The starting design is a 76-residue helical minibinder set against a LuxR family transcriptional regulator from Pseudonocardiaceae. All structures and binding effects described here are computed, and none is measured.

Target sequence: MTATEHYTVVSLGALAAELLEQARTQHARRTARTVVSSTSMRATVIALAEGAQLAEHDAPAAATVHVLTGRVRLHTEDREWMLEGGELVQVPPQRHGLDALTDATVLLTVALR

Starting design: SRANRRALRALRAYFRRPSRRARRAAWRALRRLSPEARRFLPDVDYDDDEDEDPEAAANKLYVIFYVLQVLYGDDQ

The predicted pose of the binder on its target:
Amino acid sequence: MTATEHYTVVSLGALAAELLEQARTQHARRTARTVVSSTSMRATVIALAEGAQLAEHDAPAAATVHVLTGRVRLHTEDREWMLEGGELVQVPPQRHGLDALTDATVLLTVALR
Amino acid sequence: SRANRRALRALRAYFRRPSRRARRAAWRALRRLSPEARRFLPDVDYDDDEDEDPEAAANKLYVIFYVLQVLYGDDQ
């Protein structure tokens, strides 16, 4: 039984703002916080200051990226998706990366099984 | 820290060529994560169950990998 199985309400707007401030003051210009952690799923808020990048890396079996604020570019070797606040896409089953076109926050949701 | 970077390397190796040996190496490296890094990772069942479905095991490690890349990964 995990700490998050008690169904806590999370204010994504407030958290996104907090994490962006942290991201702006860190060398990597990025930070994250997992807000849902259960046996079946994880949800993590990621903040990236403008220009910050996550280099291409291997894909999970099932995940979505939901942009909370700002604009990002999700990319693979041969495709890209330009995403703005309110938009959601399934993470492609290929190596992928993420570029912050503005200060941005996203919600990554991963199915564990 | 060096422990955190070693964990990232072990996870990267695992996802490039999955195997039981690489999975065990990744979990060994994760046990050495700094206290600071552990605060960013949820207290979820990190028990390496050798009978667990390989896809479920990989998904657990992927979440950890993503978070560590966000925090400690190199820019391109």

The binder lays its fourth helix across the target's strands and adjoining loops. Along that helix, N59 hydrogen-bonds to the backbone of target A111 and L112, Y62 lies against target H57, A59 and P60, and V63 meets target R42 and V110. Binder Y66 and V70 share a hydrophobic patch around target I46 and L54. Target R30 forms backbone hydrogen bonds with binder Q69, V70 and G73, and a salt bridge with binder D75. From the binder's first helix, F15 reaches target D58.

## Candidate 1: Y66I

With Y66I, the binder is predicted to bind the target far more tightly than the starting design. The tyrosine in helix 4 contacts target I46, L54, H57 and L108, whereas isoleucine keeps only H57 and L108. A compact aliphatic side chain may fit this largely nonpolar surface better than a long ring with a hydroxyl to accommodate. Y66I is carried forward.

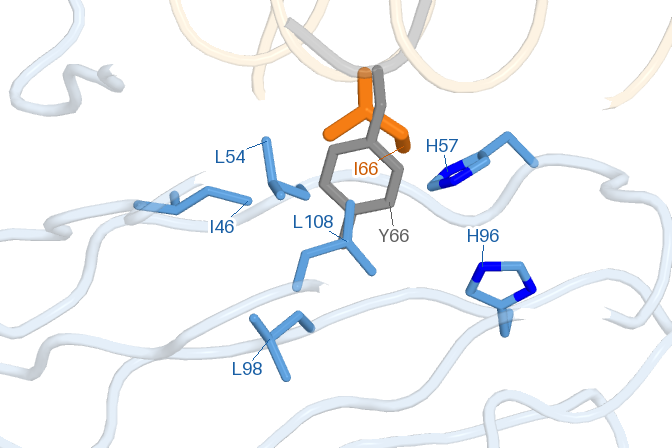
Y66I, with the old side chain in gray, the new one in orange and target residues, including I46, L54, H57 and L108, in blue. Here and below, any dashes link polar atoms that lie close in one sampled model; the description keeps to bonds found in a majority of the models.

## Candidate 2: Y62S

With Y62S installed, the design is expected to be a far poorer binder than the best design so far. Binder Y62 rests against target A59, P60, H96, L108 and V110 and hydrogen-bonds to H96. With serine, the binder sits differently, and residue 62 hydrogen-bonds to target R30. Serine is probably too small to replace the ring at its original site.

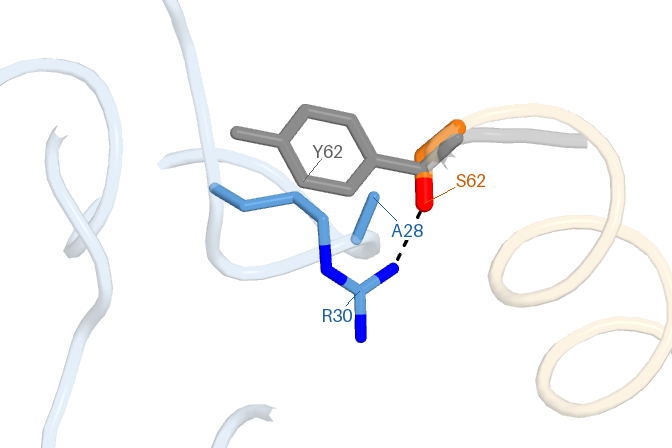
Y62S near target A28 and R30, with the old binder laid onto the new pose.

## Candidate 3: V70P

The V70P variant's predicted affinity falls sharply. Binder V70 nestles among target R30, T31, A32, I46 and L54 and makes a backbone hydrogen bond to R30. The proline variant cannot be placed reliably on the target. Proline lacks an amide hydrogen and may distort the end of helix 4.

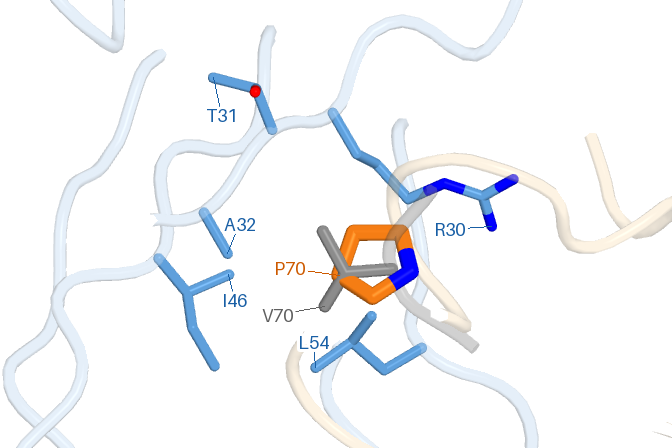
V70P with target R30, T31, A32, I46 and L54.

## Candidate 4: E55Q

Judged against the best design so far, the E55Q variant's modelled hold is neither firmer nor looser. Binder E55, in helix 4, only grazes target L112, and glutamine only brushes target A61 and L112. The charge seems to matter little at this edge of the interface, and the change is not kept.

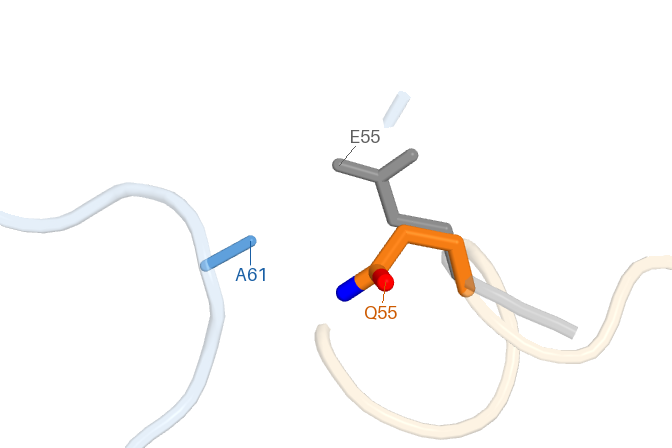
E55Q beside target A61.

## Candidate 5: V70G

Set against the best design so far, V70G gives much weaker computed binding. Glycine removes the side chain that meets target A32, I46, L54 and their neighbours, and no dependable binding arrangement emerges. Lost hydrophobic packing and a more flexible helix end could both contribute.

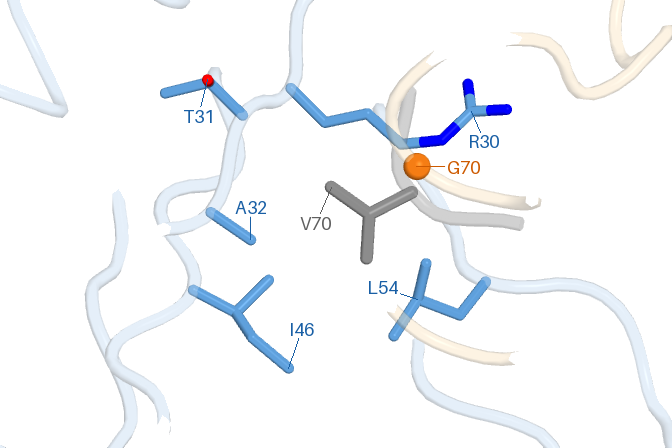
V70G with target R30, T31, A32, I46 and L54.

## Candidate 6: L71Y

Carrying L71Y, the binder is predicted to bind far more loosely. Binder L71, at the end of helix 4, has only glancing contact with target A28, T31 and A32. The tyrosine lies against target A59, P60 and V110 in a repositioned complex. The ring may be hard to accommodate in the original arrangement, though leucine's light contacts do not establish this.

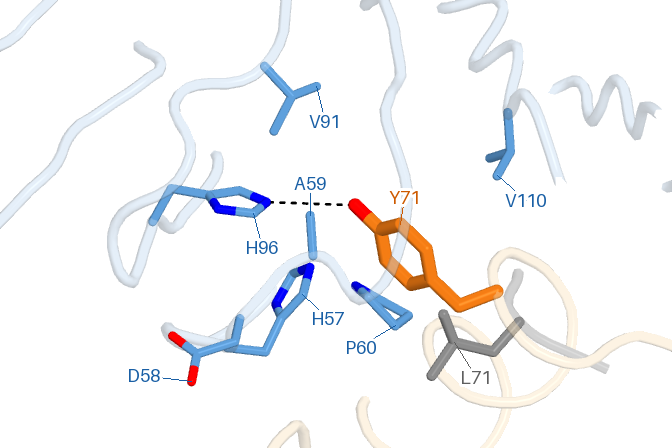
L71Y near target A59, P60 and V110, with the old binder laid onto the new pose.

## Candidate 7: F15L

With F15L installed, the design is expected to be a superior binder. Phenylalanine in helix 1 leans on target D58, which leucine scarcely reaches. Elsewhere, binder loop residues P42 and D43 gain backbone hydrogen bonds to target R42. Taking a bulky ring away from an acidic residue may let the binder settle and bring that loop closer. F15L is carried forward with Y66I.

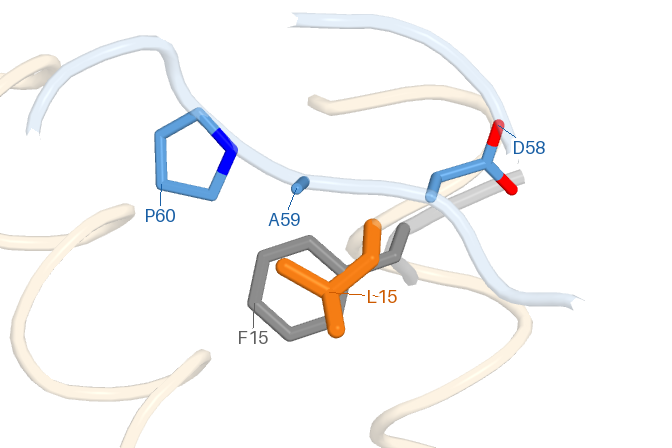
F15L beside target D58, A59 and P60.

## Candidate 8: P42I

The P42I variant's predicted affinity decreases. Binder P42 touches target A3 and T34 and makes a backbone hydrogen bond to target R42, while isoleucine finds no lasting contact. Binder D43 also loses its backbone bond to target R42, although binder L71 gains contact with target T31. Proline's rigidity may hold this loop in a useful shape.

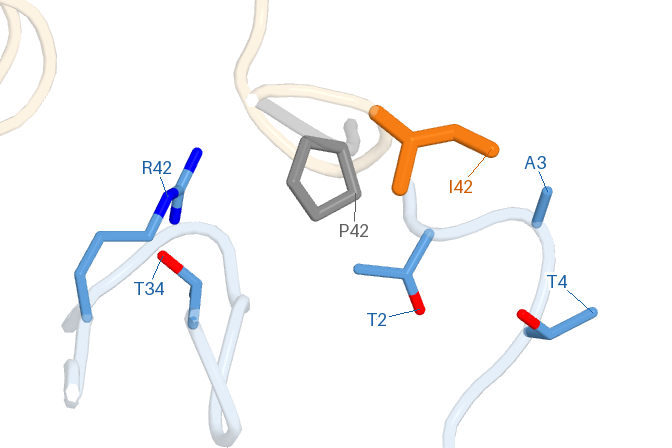
Binder P42I with target A3, T34 and R42.

## Candidate 9: V70W

Judged against the best design so far, the V70W variant's modelled hold is much looser. Valine fits between target R30, T31, A32, I46 and L54, but with tryptophan the binder's placement is uncertain. The indole is plausibly too large for the space that valine fills.

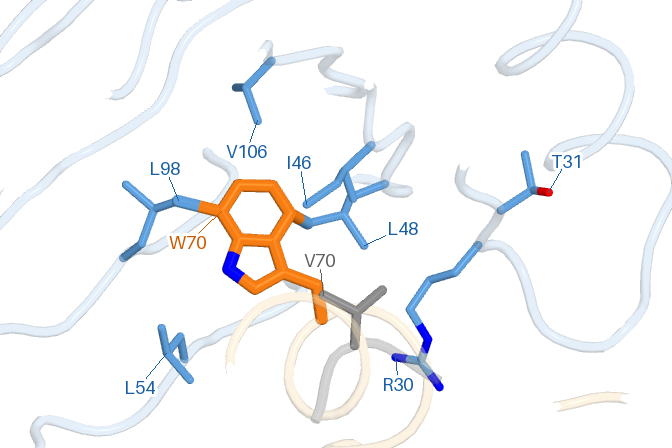
V70W with target R30, T31, I46, L48, L54 and L98.

## Candidate 10: V63A

Compared with the best design so far, V63A gives stronger computed binding. Alanine in helix 4 keeps valine's contacts with target R42 and V110, while binder D43 loses its backbone hydrogen bond to target R42. These contacts do not explain the gain, which may reflect alanine's greater helix propensity or an easier fit. V63A is carried forward with F15L and Y66I.

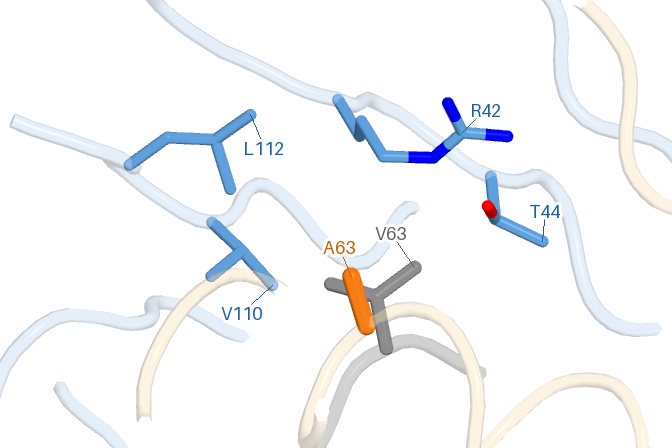
V63A facing target R42, T44, V110 and L112.

## Candidate 11: P42L

With P42L, the binder is predicted to bind more loosely. Leucine keeps proline's contact with target T34 and backbone bond to target R42, and it also reaches target V35, V36 and S37, with a backbone bond to S37. Binder D43, however, loses its hydrogen bond and packing with target S37. The broader contact apparently fails to make up for a less constrained loop.

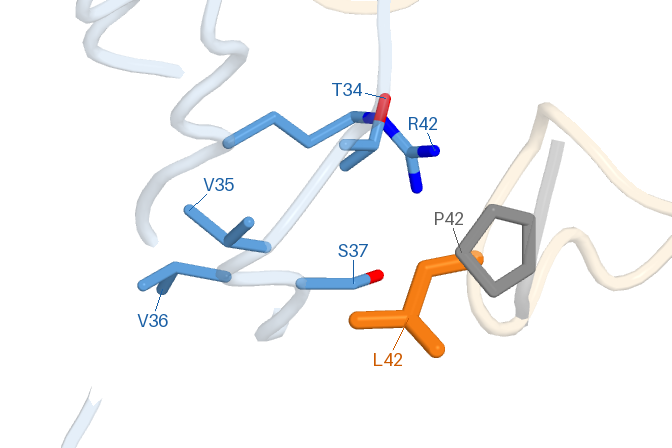
Binder P42L with target T34, V35, V36, S37 and R42.

## Candidate 12: V67S

With V67S installed, the design is expected to be a markedly inferior binder. Valine in helix 4 only skims target T34 and T44, whereas serine hydrogen-bonds to target R42. Binder P42 loses its contacts with target T34 and R42, and binder R12 gains a hydrogen bond to the backbone of target E56. The new hydroxyl may draw the target's arginine away from the binder loop.

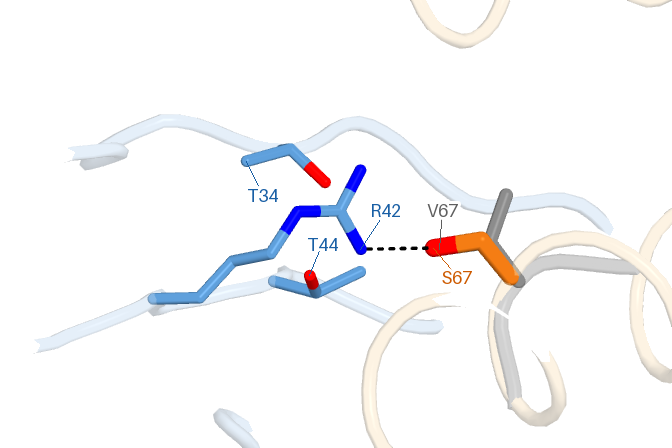
V67S near target T34, R42 and T44.

## Candidate 13: Y62M

The Y62M variant's predicted affinity drops steeply. In the best design so far, binder Y62 covers target A59, P60 and V110. Methionine instead meets target A28 and R30, with the binder in another placement. A flexible hydrophobic chain seems unable to stand in for a flat aromatic ring here.

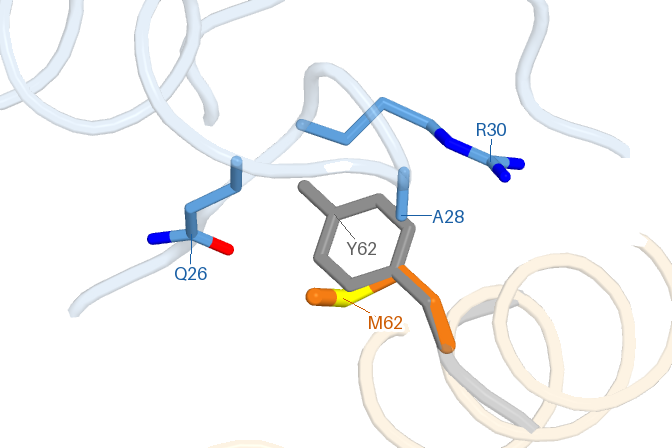
Y62M near target Q26, A28 and R30, with the old binder laid onto the new pose.

## Candidate 14: Y62W

Judged against the best design so far, the Y62W variant's modelled hold is looser. Tryptophan retains tyrosine's contacts with target A59, P60 and V110, adds target H57 and L108, and hydrogen-bonds to the backbone of target D58. Binder D43 loses its hydrogen bond to target S37. An aromatic ring appears to preserve the placement, but the extra bulk may disturb the fit elsewhere.

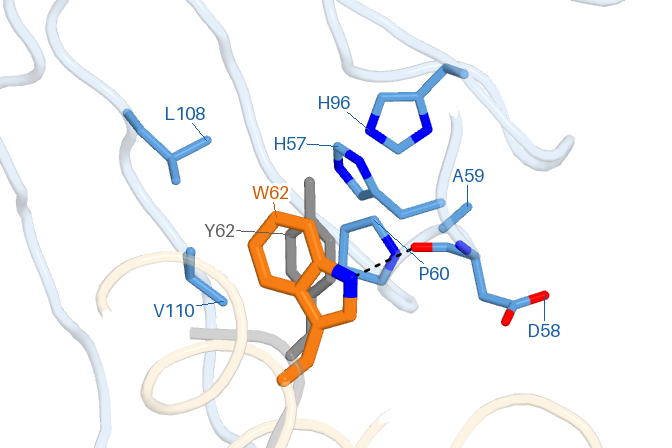
Y62W among target H57, D58, A59, P60, L108 and V110.

## Candidate 15: W27R

Relative to the best design so far, W27R gives weaker computed binding. Neither side chain at this helix 2 position makes sustained contact with the target. Binder K60 gains contact with target L112, and binder D43 no longer rests against target S37. The cause is unclear, but tryptophan may help support the binder's own fold.

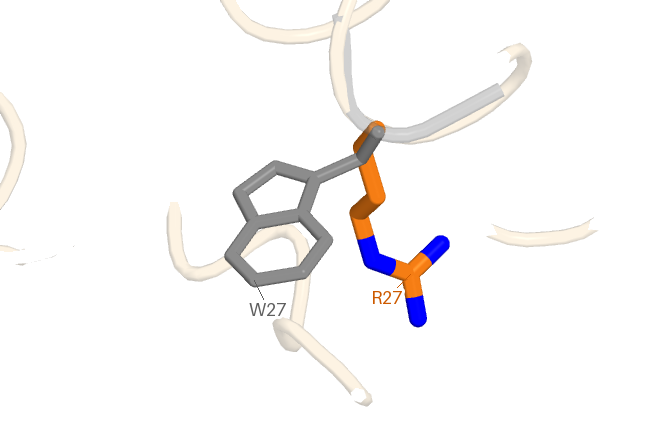
W27R, with no target residue close enough to be drawn.

## Candidate 16: Y62I

Carrying Y62I, the binder is predicted to bind far more loosely. Tyrosine's contacts with target A59, P60 and V110 give way to isoleucine's with target A28 and R30 as the binder shifts. As with methionine, hydrophobicity without a ring seems insufficient to anchor this part of helix 4.

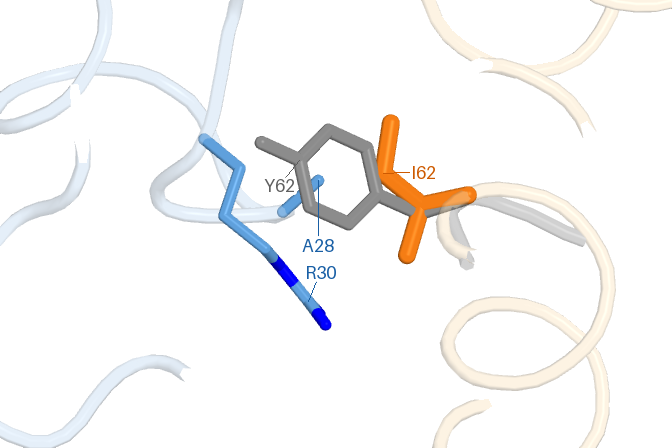
Y62I near target A28 and R30, with the old binder laid onto the new pose.

## Candidate 17: P42R

With P42R installed, the design is expected to be an inferior binder. The new arginine replaces proline's packing against target T34 with a hydrogen bond to that residue's backbone, and makes backbone bonds to target S37 and R42. Binder L41 and A56 gain contacts with target R42 and R113, respectively, but binder D43 lets go of target S37. Again, the loop shape set by proline may matter more than added contacts.

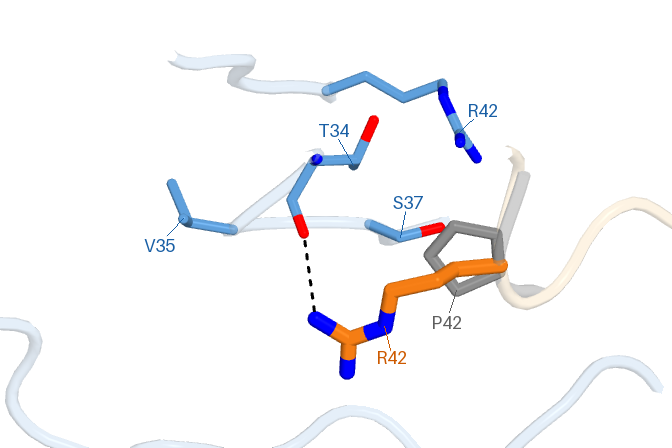
Binder P42R with target T34, V35, S37 and R42.

## Candidate 18: D43N

The D43N variant's predicted affinity is essentially maintained. Like aspartate, asparagine in this loop touches and hydrogen-bonds to target S37, and it adds a bond to that serine's backbone. Binder R16 also gains packing against target D58. Hydrogen bonding seems to suffice at position 43 without a negative charge. The change is not kept.

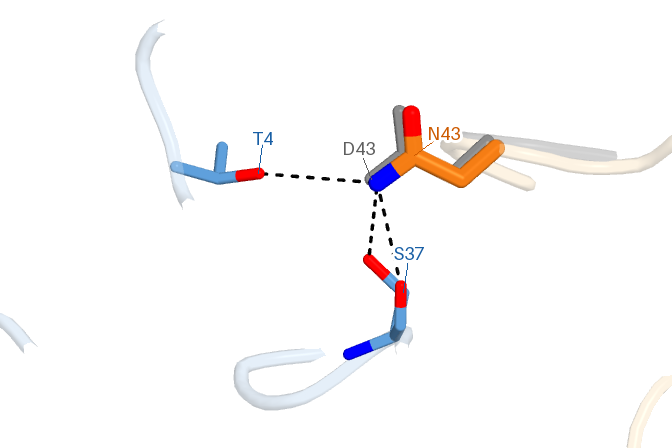
D43N beside target T4 and S37.

## Candidate 19: V70W

Judged against the best design so far, which now includes V63A, the V70W variant's modelled hold is much looser. Tryptophan keeps valine's backbone bond to target R30 and its contacts with target I46 and L54, but trades packing against target R30, T31 and A32 for L48, A52 and L98. Binder F40, I66 and V67 gain contacts, while binder Q69 loses its backbone bond to target R30. The large ring probably pushes the helix end out of position.

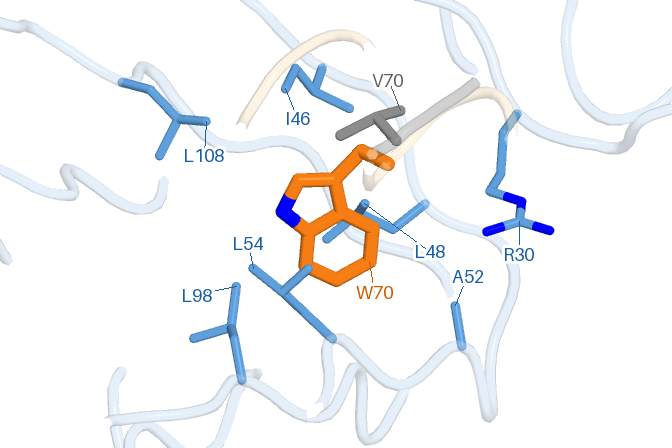
V70W among target R30, I46, L48, A52, L54 and L98.

## The best design and what the target favors

The best design overall is candidate 10, which combines F15L, V63A and Y66I. It is predicted to bind far more strongly than the starting design, and its interface is modelled with confidence.

Final sequence: SRANRRALRALRAYLRRPSRRARRAAWRALRRLSPEARRFLPDVDYDDDEDEDPEAAANKLYAIFIVLQVLYGDDQ

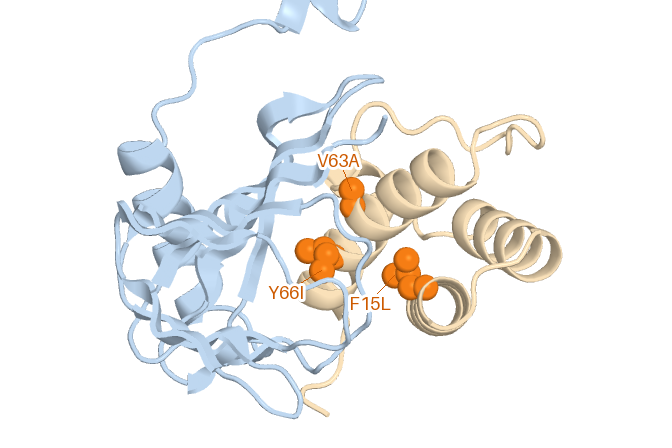
The whole final complex, with the target in pale blue, the binder in pale orange and the side chains changed by F15L, V63A and Y66I as orange spheres.

The predictions favor a binder anchored through helix 4 by side chains of closely matched size. Position 62 needs an aromatic ring against target A59, P60 and V110, with tyrosine preferred to tryptophan. Position 70 favors valine against target A32, I46 and L54, while the neighbouring binder backbone and D75 engage target R30. Smaller nonpolar residues do better than the starting ones at other binder sites: isoleucine at 66, alanine at 63 and, in helix 1, leucine at 15. In the binder loop, the predictions favor proline at 42 and accept either aspartate or asparagine at 43 as a partner for target S37.

The binder changes to avoid, on these predictions, are loss of the ring at 62, proline, glycine or tryptophan at 70, and replacement of the loop proline. Serine at 67, tyrosine at 71 and arginine at 27 are also disfavored, although the residues they replace make little or no contact. Added contacts alone are a poor guide on this target, and the predictions favor side chains that let the helix and the loop sit against it together.